The target is an alpha/beta hydrolase from Mycobacteriaceae; the sequence shown may be one domain of it: MTALIPNPEVHLASRRAPIIDELLAMPTVSGPNQGPVVVIAGARRDFTAYSALSRRLHTALFRTVFIAVNRRLRMSSRSVIGLLDALDIRWALLVGGRSGGQMAWTLAATEQQRFSGLVAVDCGHPRVPDVTGVVRDNDCPPVRINTTMLVAGPEGHAVARASGRHVYGDFRVAQLVGGRNSRESTAQLATEIVVRAFAW

The binder is a nanobody, numbered like the target sequentially along the chain shown, and its starting design is: QVQLVESGGGLVQSGDSLRLSCTASGRGVRIPLMGWYRQAPGKRRELVADINILGFTSYADSVKGRFTISRDNTKDTVYLQMNSLKPEDTAVYYCNAATARTNPSYWGKGTQVTVSS

Computed backbone of the complex, before any changes:
Amino acid sequence: MTALIPNPEVHLASRRAPIIDELLAMPTVSGPNQGPVVVIAGARRDFTAYSALSRRLHTALFRTVFIAVNRRLRMSSRSVIGLLDALDIRWALLVGGRSGGQMAWTLAATEQQRFSGLVAVDCGHPRVPDVTGVVRDNDCPPVRINTTMLVAGPEGHAVARASGRHVYGDFRVAQLVGGRNSRESTAQLATEIVVRAFAW
Amino acid sequence: QVQLVESGGGLVQSGDSLRLSCTASGRGVRIPLMGWYRQAPGKRRELVADINILGFTSYADSVKGRFTISRDNTKDTVYLQMNSLKPEDTAVYYCNAATARTNPSYWGKGTQVTVSS
């Protein structure tokens, strides 16, 4: 089926009828065949922006795995772990921005044994109202792994302060430099990822 | 690069306890995640329990409350204390270790656990 899953007999191998739904669930894997792994949760529409980040991470010898979030794909945290298991990815740094933020925070809270840390871009813990006032998951547990939030503006920093009450690991907040998805913010994000990936 | 040596399997009766251990050896390799999987005849290999270098654990629902995973980071050794064993726990138990450069992870040769009625 997809070339993104190297062994179809693992968690997704029980003969699923293809097809569009399974393709939308498939992760995009790129970079070195061996090395530390970064898992990026984000909307499919943001893939081009994450390609620039991925290229920087590949230069640092990280393998990257992009997991798309969309309305038709409501994967549980256990299902995401199943995909990672199918790829033989047992340990990774977790990254999430805006649309992928809820998935990333939830994975960090519920599957914390699998991740070295979380880097969240302009998105807070799901129990905390976001900048539009929306609470995404009032039942999301605390995150116990080390976490970095990159935020912009006073509203972003307020979300970070509130999110800190739900992070029991090391918690770092940094101001995004430059514009969202700019060359400057992408370089900053790559640096924060590399630092967090090795700080465990 | 990493070798895993398992011990502690055997034949026991229902209700008994066993303790498995697995030691990872390898020059200069950090091992952030270690765990136990099991495979019964005709079944898929399934996770039993894992534990990361920071002490966070997970367990299969079928073993929660009966099995306890722990690790000694100074020895790179993981332990599985299996209490209240049942015949359905009969399987080959495999140690797994993931390094920071995990692709692929490392597997032990397995140790047989047999629980008689």

Every structure and every binding effect described here is computed, and none has been measured.

The L33W mutant replaces Leu33, in the first binding loop (CDR1), with tryptophan. It comes out far behind the starting design in the prediction, so the starting design remains the running best. The binder's Leu33 lies against the target's Arg90, a modest contact between a greasy side chain and the carbon-rich part of a charged one. With Trp33 the model no longer settles on a reliable placement of the binder, so no new contacts can be read. Tryptophan is much larger than leucine, and a likely reason is that this loop, as it stands, has no room for it.

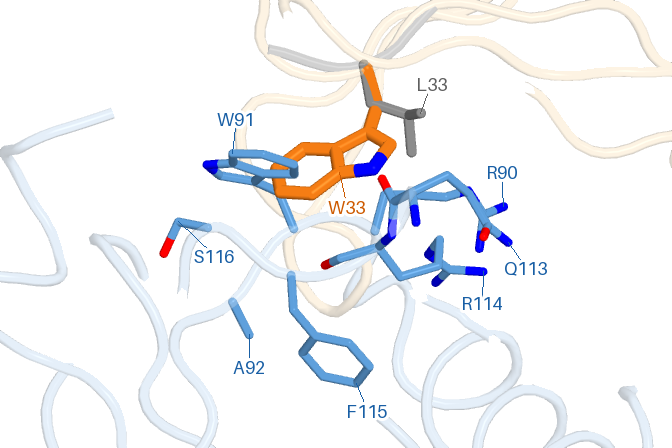
L33W: the binder's old Leu33 in gray and new Trp33 in orange, laid onto the earlier design's pose, with the target's Arg90, Trp91, Ala92, Gln113, Arg114, Phe115 and Ser116 in blue. The close-ups each come from a single predicted structure, whose polar contacts are dashed; the text counts only contacts that most of the models share.

In the F56R mutant, Phe56 in the second loop (CDR2) becomes arginine. The replacement is predicted to impair binding severely, and it is not kept. Phe56 covers the target's Gln112, Gln113 and Arg144 with a broad aromatic ring. Arginine gives up that ring and brings a positive charge towards Arg144, which is itself positive. Repulsion between the two, along with the lost aromatic surface, probably explains why the model finds no dependable pose.

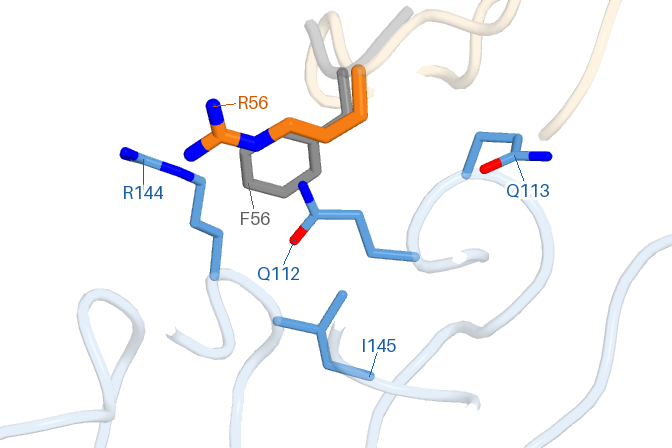
F56R: the binder's Phe56 and its replacement Arg56, near the target's Gln112, Gln113, Arg144 and Ile145.

The N52Q mutant changes Asn52, also in CDR2, to glutamine, which carries the same amide group on a chain one carbon longer. Its affinity is expected to be greatly reduced, and the running best stays as it is. Asn52 touches the target's Trp91 and Gln113, and its side chain also hydrogen-bonds to the backbone of Gln113. None of this can be traced in the mutant, whose pose is unreliable. Since the chemical group is unchanged, the extra length is the natural suspect: the space here may be too tight for it.

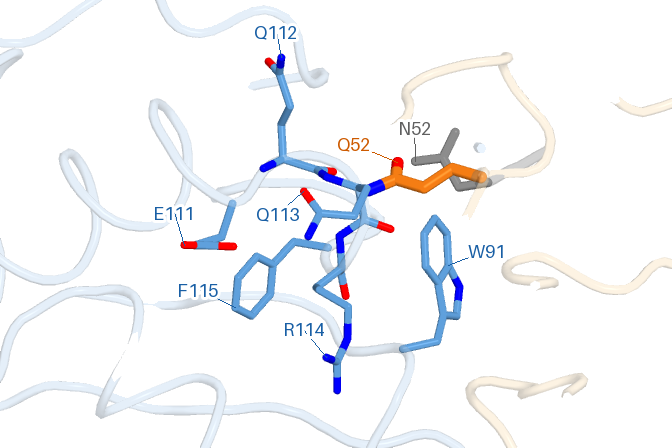
N52Q: the binder's Asn52 and its replacement Gln52, laid onto the earlier design's pose, near the target's Trp91, Glu111, Gln112, Gln113, Arg114 and Phe115.

The P32V mutant puts valine in place of Pro32 in CDR1. It comes out far ahead in the prediction and becomes the running best. Pro32 sits against two target tryptophans, Trp91 and Trp200, and Val32 keeps both contacts. Around it, the binder's Leu54 now reaches Trp200, while the side chain of Arg30 loses its hydrogen bond to the backbone of Trp200. Valine is compact and nonpolar, which suits an aromatic surface, but so is proline. One gained contact and one lost do not account for so large a predicted gain.

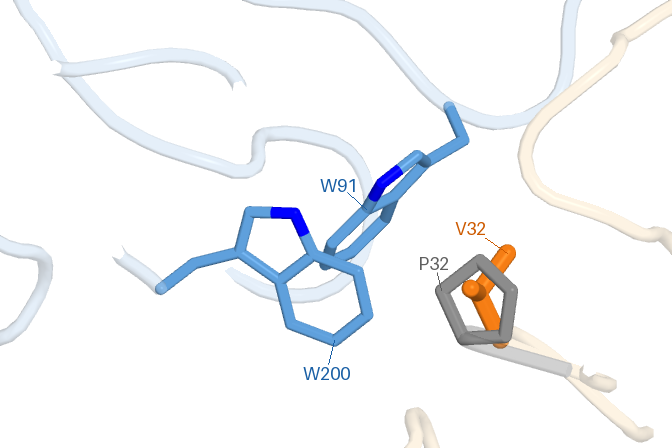
P32V: the binder's Pro32 and its replacement Val32, near the target's Trp91 and Trp200.

The N52S mutant returns to position 52, this time with serine, which is shorter than asparagine. The replacement is predicted to improve binding, and it is carried forward alongside Val32. Ser52 still touches the target's Trp91 and Gln113 but gives up the hydrogen bond to the backbone of Gln113. Meanwhile the neighboring Ile53 and Leu54 of the binder both come into contact with Trp91. A smaller, less polar side chain may let the loop sit closer to the tryptophan, which would fit with the poor result for the longer glutamine. On this reading, the lost hydrogen bond is worth less than the nonpolar contact gained.

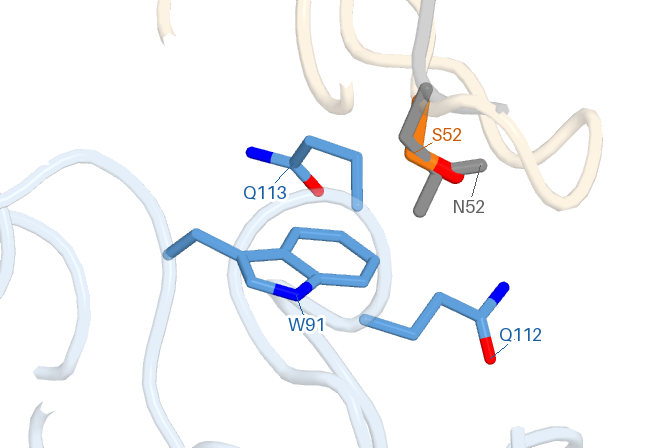
N52S: the binder's Asn52 and its replacement Ser52, near the target's Trp91, Gln112 and Gln113.

The V32L mutant enlarges Val32 to leucine. Its predicted binding falls far behind, so valine stays. Leu32 still rests on the target's Trp91 and Trp200, just as valine does, so the contacts at the position itself show no defect. The losses are elsewhere: the binder's Leu54 no longer meets Trp91, and its Arg101, in the third loop (CDR3), no longer meets the target's Gly35. Leucine's extra bulk may push the surrounding loops out of place, though two lost contacts seem a thin explanation for so large a drop.

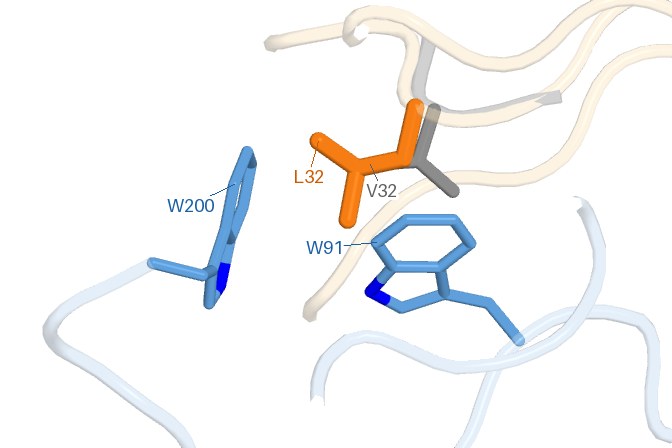
V32L: the binder's Val32 and its replacement Leu32, near the target's Trp91 and Trp200.

In the I53V mutant, Ile53 of CDR2 is trimmed by one carbon to valine. The prediction puts it level with the running best, which is therefore kept. Ile53 lies on the target's Trp91 and Trp200, and Val53 lies on the same two residues. Both side chains are branched, nonpolar and similar in size, so it makes sense that the tryptophans accept either.

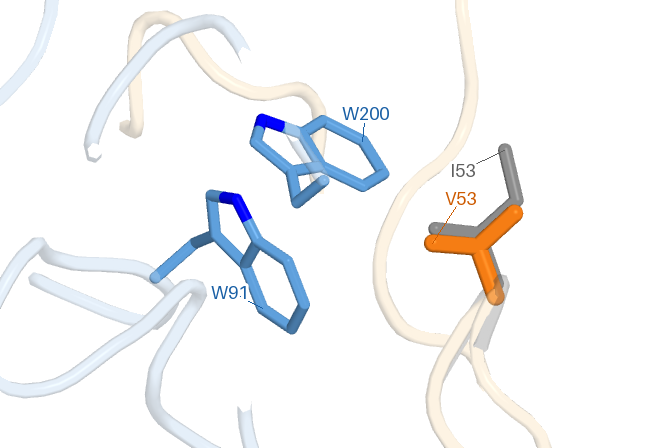
I53V: the binder's Ile53 and its replacement Val53, near the target's Trp91 and Trp200.

The S105E mutant exchanges Ser105, in CDR3, for glutamate. It is predicted to impair binding severely, and serine is retained. Ser105 is bound to the target's Asp88 twice, through a hydrogen bond from its backbone and another from its side chain. Glutamate is larger and negatively charged, and Asp88 is negative too. Repulsion between like charges is the likely cause of the failure, and the model offers no trustworthy pose for the mutant.

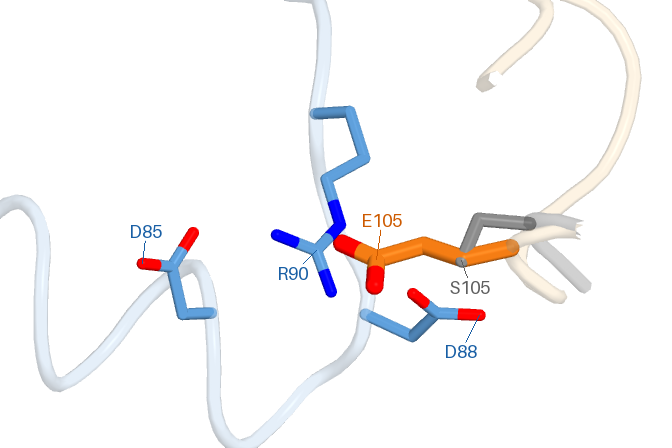
S105E: the binder's Ser105 and its replacement Glu105, laid onto the earlier design's pose, near the target's Asp85, Asp88 and Arg90.

The D50G mutant removes the whole side chain of Asp50, at the start of CDR2. Affinity is expected to drop sharply, and the running best is unchanged. This is more than the contacts would suggest, because Asp50 only grazes the target's Gln113 and Arg114. It is, however, a negative charge close to a positive one, and attraction between them may matter even without close contact. Glycine also makes a chain more flexible, so this mutant alone cannot show whether charge or stiffness is at stake. The mutant has no reliable pose to inspect.

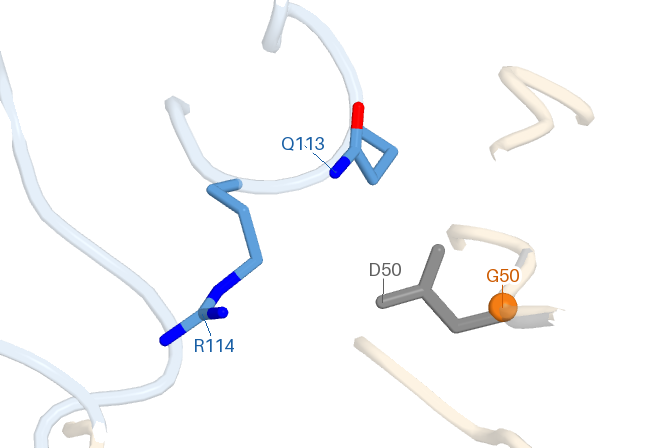
D50G: the binder's Asp50 and its replacement Gly50, laid onto the earlier design's pose, near the target's Gln113 and Arg114.

The D50N mutant makes a finer change at the same place: asparagine has nearly the size and shape of aspartate but no charge. It too comes out far behind in the prediction, and aspartate stays. Again the light contact with the target's Gln113 and Arg114 gives way to a pose that cannot be trusted. Because size is almost constant here, the result points to the negative charge itself, probably through its attraction to Arg114.

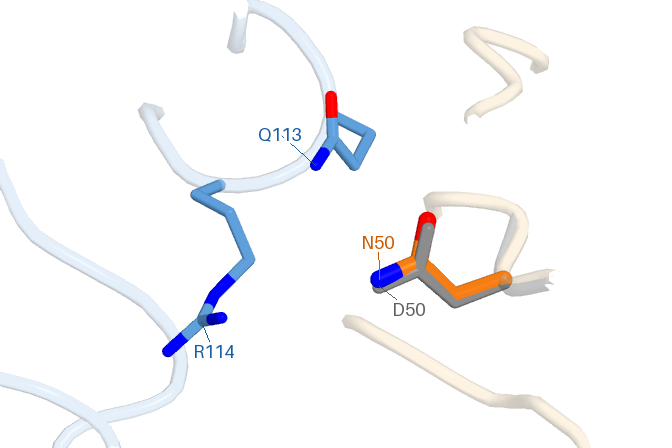
D50N: the binder's Asp50 and its replacement Asn50, laid onto the earlier design's pose, near the target's Gln113 and Arg114.

The L33V mutant shortens Leu33 to valine in the running best, where leucine now touches both Arg90 and Gln113 of the target. Predicted binding is about the same, and leucine is kept. Val33 holds on to Arg90 but trades Gln113 for Trp91. Nearby, the binder's Asp50 packs against Gln113 and forms a salt bridge with Arg114, and its Tyr37 gains a hydrogen bond to the target's Asp85, while Ile53 lets go of Trp91. These gains look attractive on paper, yet no predicted benefit follows, and the contacts do not say why.

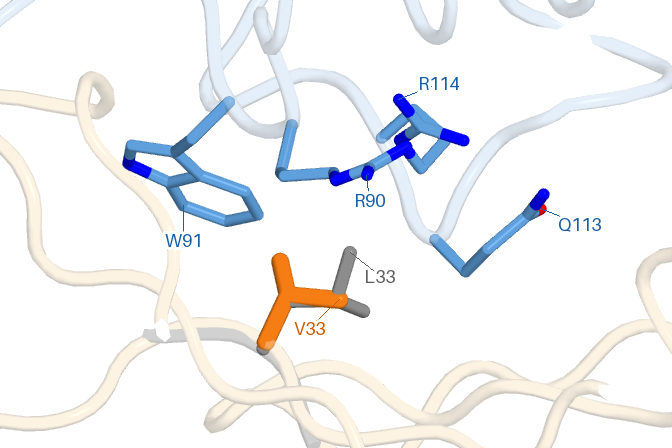
L33V: the binder's Leu33 and its replacement Val33, near the target's Arg90, Trp91, Gln113 and Arg114.

The T102G mutant strips Thr102, in CDR3, down to glycine. This has next to no effect on predicted binding, and threonine remains. Thr102 rests on the target's Val37, Ile89 and Trp91, whereas Gly102 makes only glancing contact with those residues and with Asp88 and Arg90. The threonine side chain apparently contributes little of its own, despite its three neighbors.

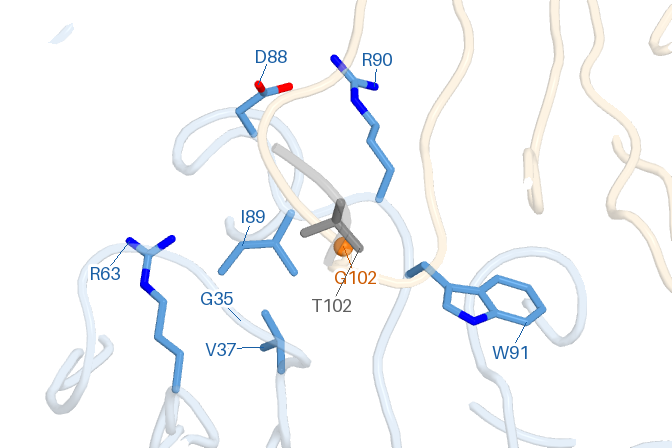
T102G: the binder's Thr102 and its replacement Gly102, near the target's Gly35, Val37, Arg63, Asp88, Ile89, Arg90 and Trp91.

The R30I mutant replaces Arg30 in CDR1 with isoleucine. It is expected to reduce affinity, so arginine stays. In the running best, Arg30 lies along the target's Trp200; Ile30 hardly reaches it. Arginine is long and positively charged, and both features favor contact with the broad, electron-rich face of a tryptophan. The shorter isoleucine probably loses on both counts.

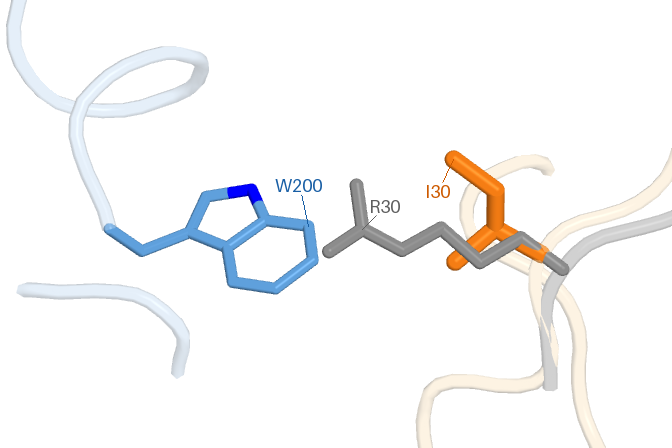
R30I: the binder's Arg30 and its replacement Ile30, near the target's Trp200.

The L33I mutant tests isoleucine at position 33. The prediction hardly separates it from the running best, which stands. Ile33 keeps its contact with the target's Arg90 but loses the one with Gln113. Two hydrogen bonds appear in CDR3, one from the binder's Asn96 to Arg90 and one from the side chain of Asn103 to the backbone of the target's Asn33. They may simply offset the lost packing. Leucine, valine and isoleucine thus look interchangeable here.

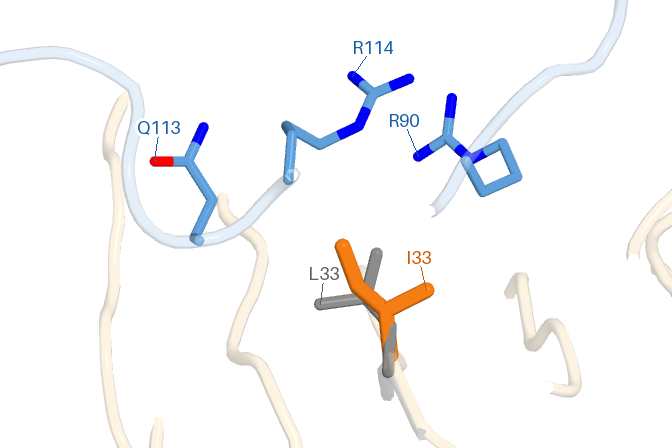
L33I: the binder's Leu33 and its replacement Ile33, near the target's Arg90, Gln113 and Arg114.

The A100Y mutant gives Ala100, in CDR3, a large aromatic side chain. Predicted binding stays about where it was, and alanine is kept. Ala100 barely meets the target's Gly35, Pro36 and Trp91. Tyr100 packs against Pro36, Trp91, Phe198 and Trp200, and its side chain hydrogen-bonds to the backbone of Ala197. So much new contact might be expected to help, and nothing in the contacts shows what cancels it.

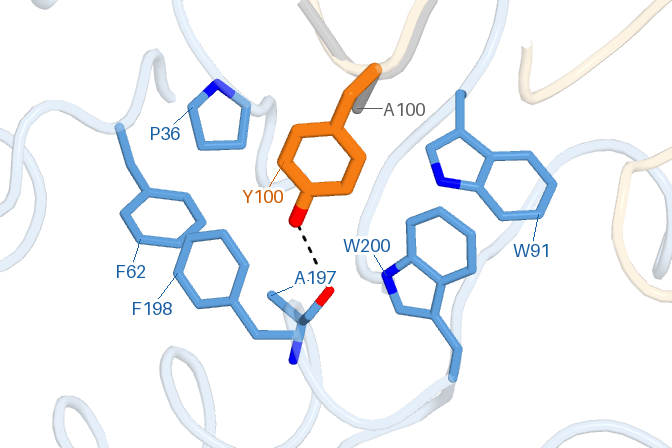
A100Y: the binder's Ala100 and its replacement Tyr100, near the target's Pro36, Phe62, Trp91, Ala197, Phe198 and Trp200.

The L33W mutant brings tryptophan back to position 33, now in a binder that carries Val32 and Ser52. This time it is predicted to improve binding, and it becomes the running best. Trp33 packs on the target's Arg90 but not on Gln113. Other binder residues take Gln113 over: Asp50 packs on it and Ser58 hydrogen-bonds to it, while Asn96 gains a hydrogen bond to Arg90. A flat aromatic ring suits a positively charged neighbor, which may be part of the gain. The same replacement fails in the starting design, so its value seems to depend on the Val32 and Ser52 background; which of the two matters is not isolated.

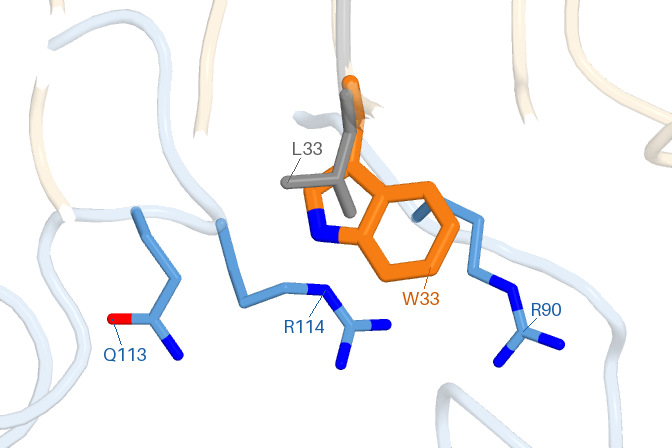
L33W: the binder's Leu33 and its replacement Trp33, near the target's Arg90, Gln113 and Arg114.

The L54R mutant swaps Leu54, in CDR2, for arginine. It neither gains nor loses appreciably in predicted binding, and leucine stays. Leu54 packs on the target's Trp91 and Trp200. Arg54 leaves Trp91 and makes only faint contact with Arg144, Ile145, Asn146 and Trp200. Losing that nonpolar packing costs little in the prediction, perhaps because other binder side chains still cover both tryptophans.

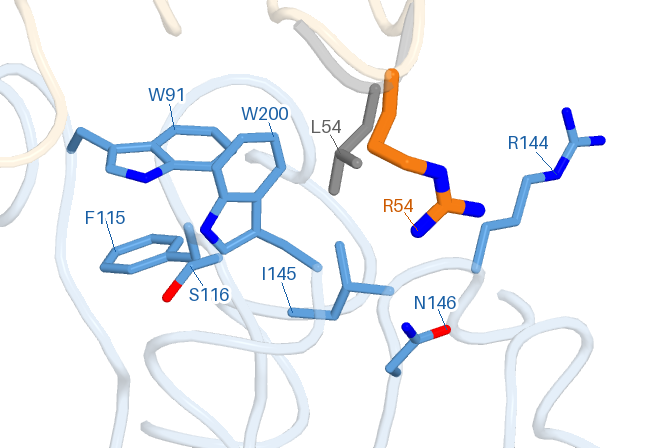
L54R: the binder's Leu54 and its replacement Arg54, near the target's Trp91, Phe115, Ser116, Arg144, Ile145, Asn146 and Trp200.

The S105R mutant places a positive charge at position 105, opposite the negative Asp88 of the target. It comes out behind in the prediction, and serine is kept. Arg105 makes neither of serine's two hydrogen bonds to Asp88 and only brushes the target's Gln34. Asp50 also loses its packing on Gln113, and Asn96 its hydrogen bond to Arg90. Opposite charge does not rescue the position, probably because arginine is too bulky to sit where serine does.

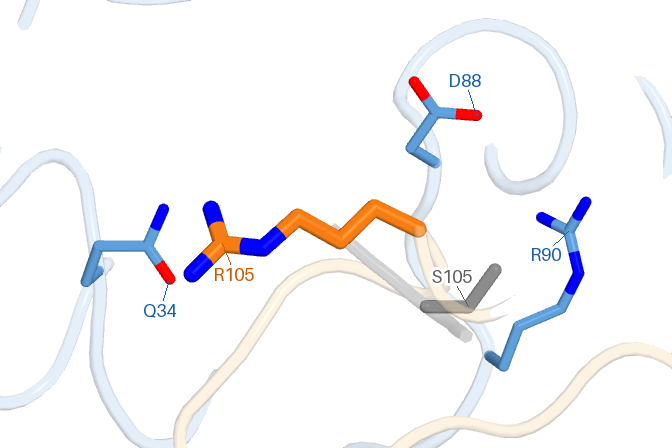
S105R: the binder's Ser105 and its replacement Arg105, near the target's Gln34, Asp88 and Arg90.

The overall best is therefore the design with P32V/N52S/L33W, predicted to bind far better than the starting design: QVQLVESGGGLVQSGDSLRLSCTASGRGVRIVWMGWYRQAPGKRRELVADISILGFTSYADSVKGRFTISRDNTKDTVYLQMNSLKPEDTAVYYCNAATARTNPSYWGKGTQVTVSS

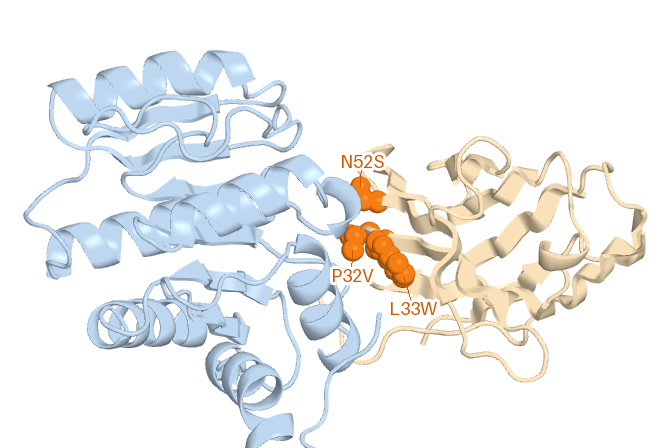
The whole final complex, with the target in pale blue, the binder in pale orange, and the side chains that differ from the start, Val32, Trp33 and Ser52, as orange spheres.

What the predictions favor for this target is a binder that covers two tryptophans, Trp91 and Trp200, with compact nonpolar side chains. Position 32 is the most demanding: valine is preferred to proline and strongly preferred to leucine. Position 53 takes isoleucine or valine equally, and position 54 tolerates even arginine. Arg30 is worth keeping for its contact with Trp200.

Around Gln113 and Arg114, position 52 favors a short side chain, with serine ahead of asparagine and glutamine far behind. Position 50 calls for a negative charge, since neither glycine nor asparagine replaces aspartate. Position 56 favors a phenylalanine, and a positive charge there, close to Arg144, is best avoided.

At position 33, facing Arg90, the small nonpolar residues perform alike. Tryptophan is favored only once Val32 and Ser52 are in place, so it is best tested in that background. At position 105, small and polar serine, bonded to Asp88, is preferred to a large charged residue of either sign. Positions 100 and 102 leave more freedom, and A100Y is a reminder that added contact does not guarantee a better prediction.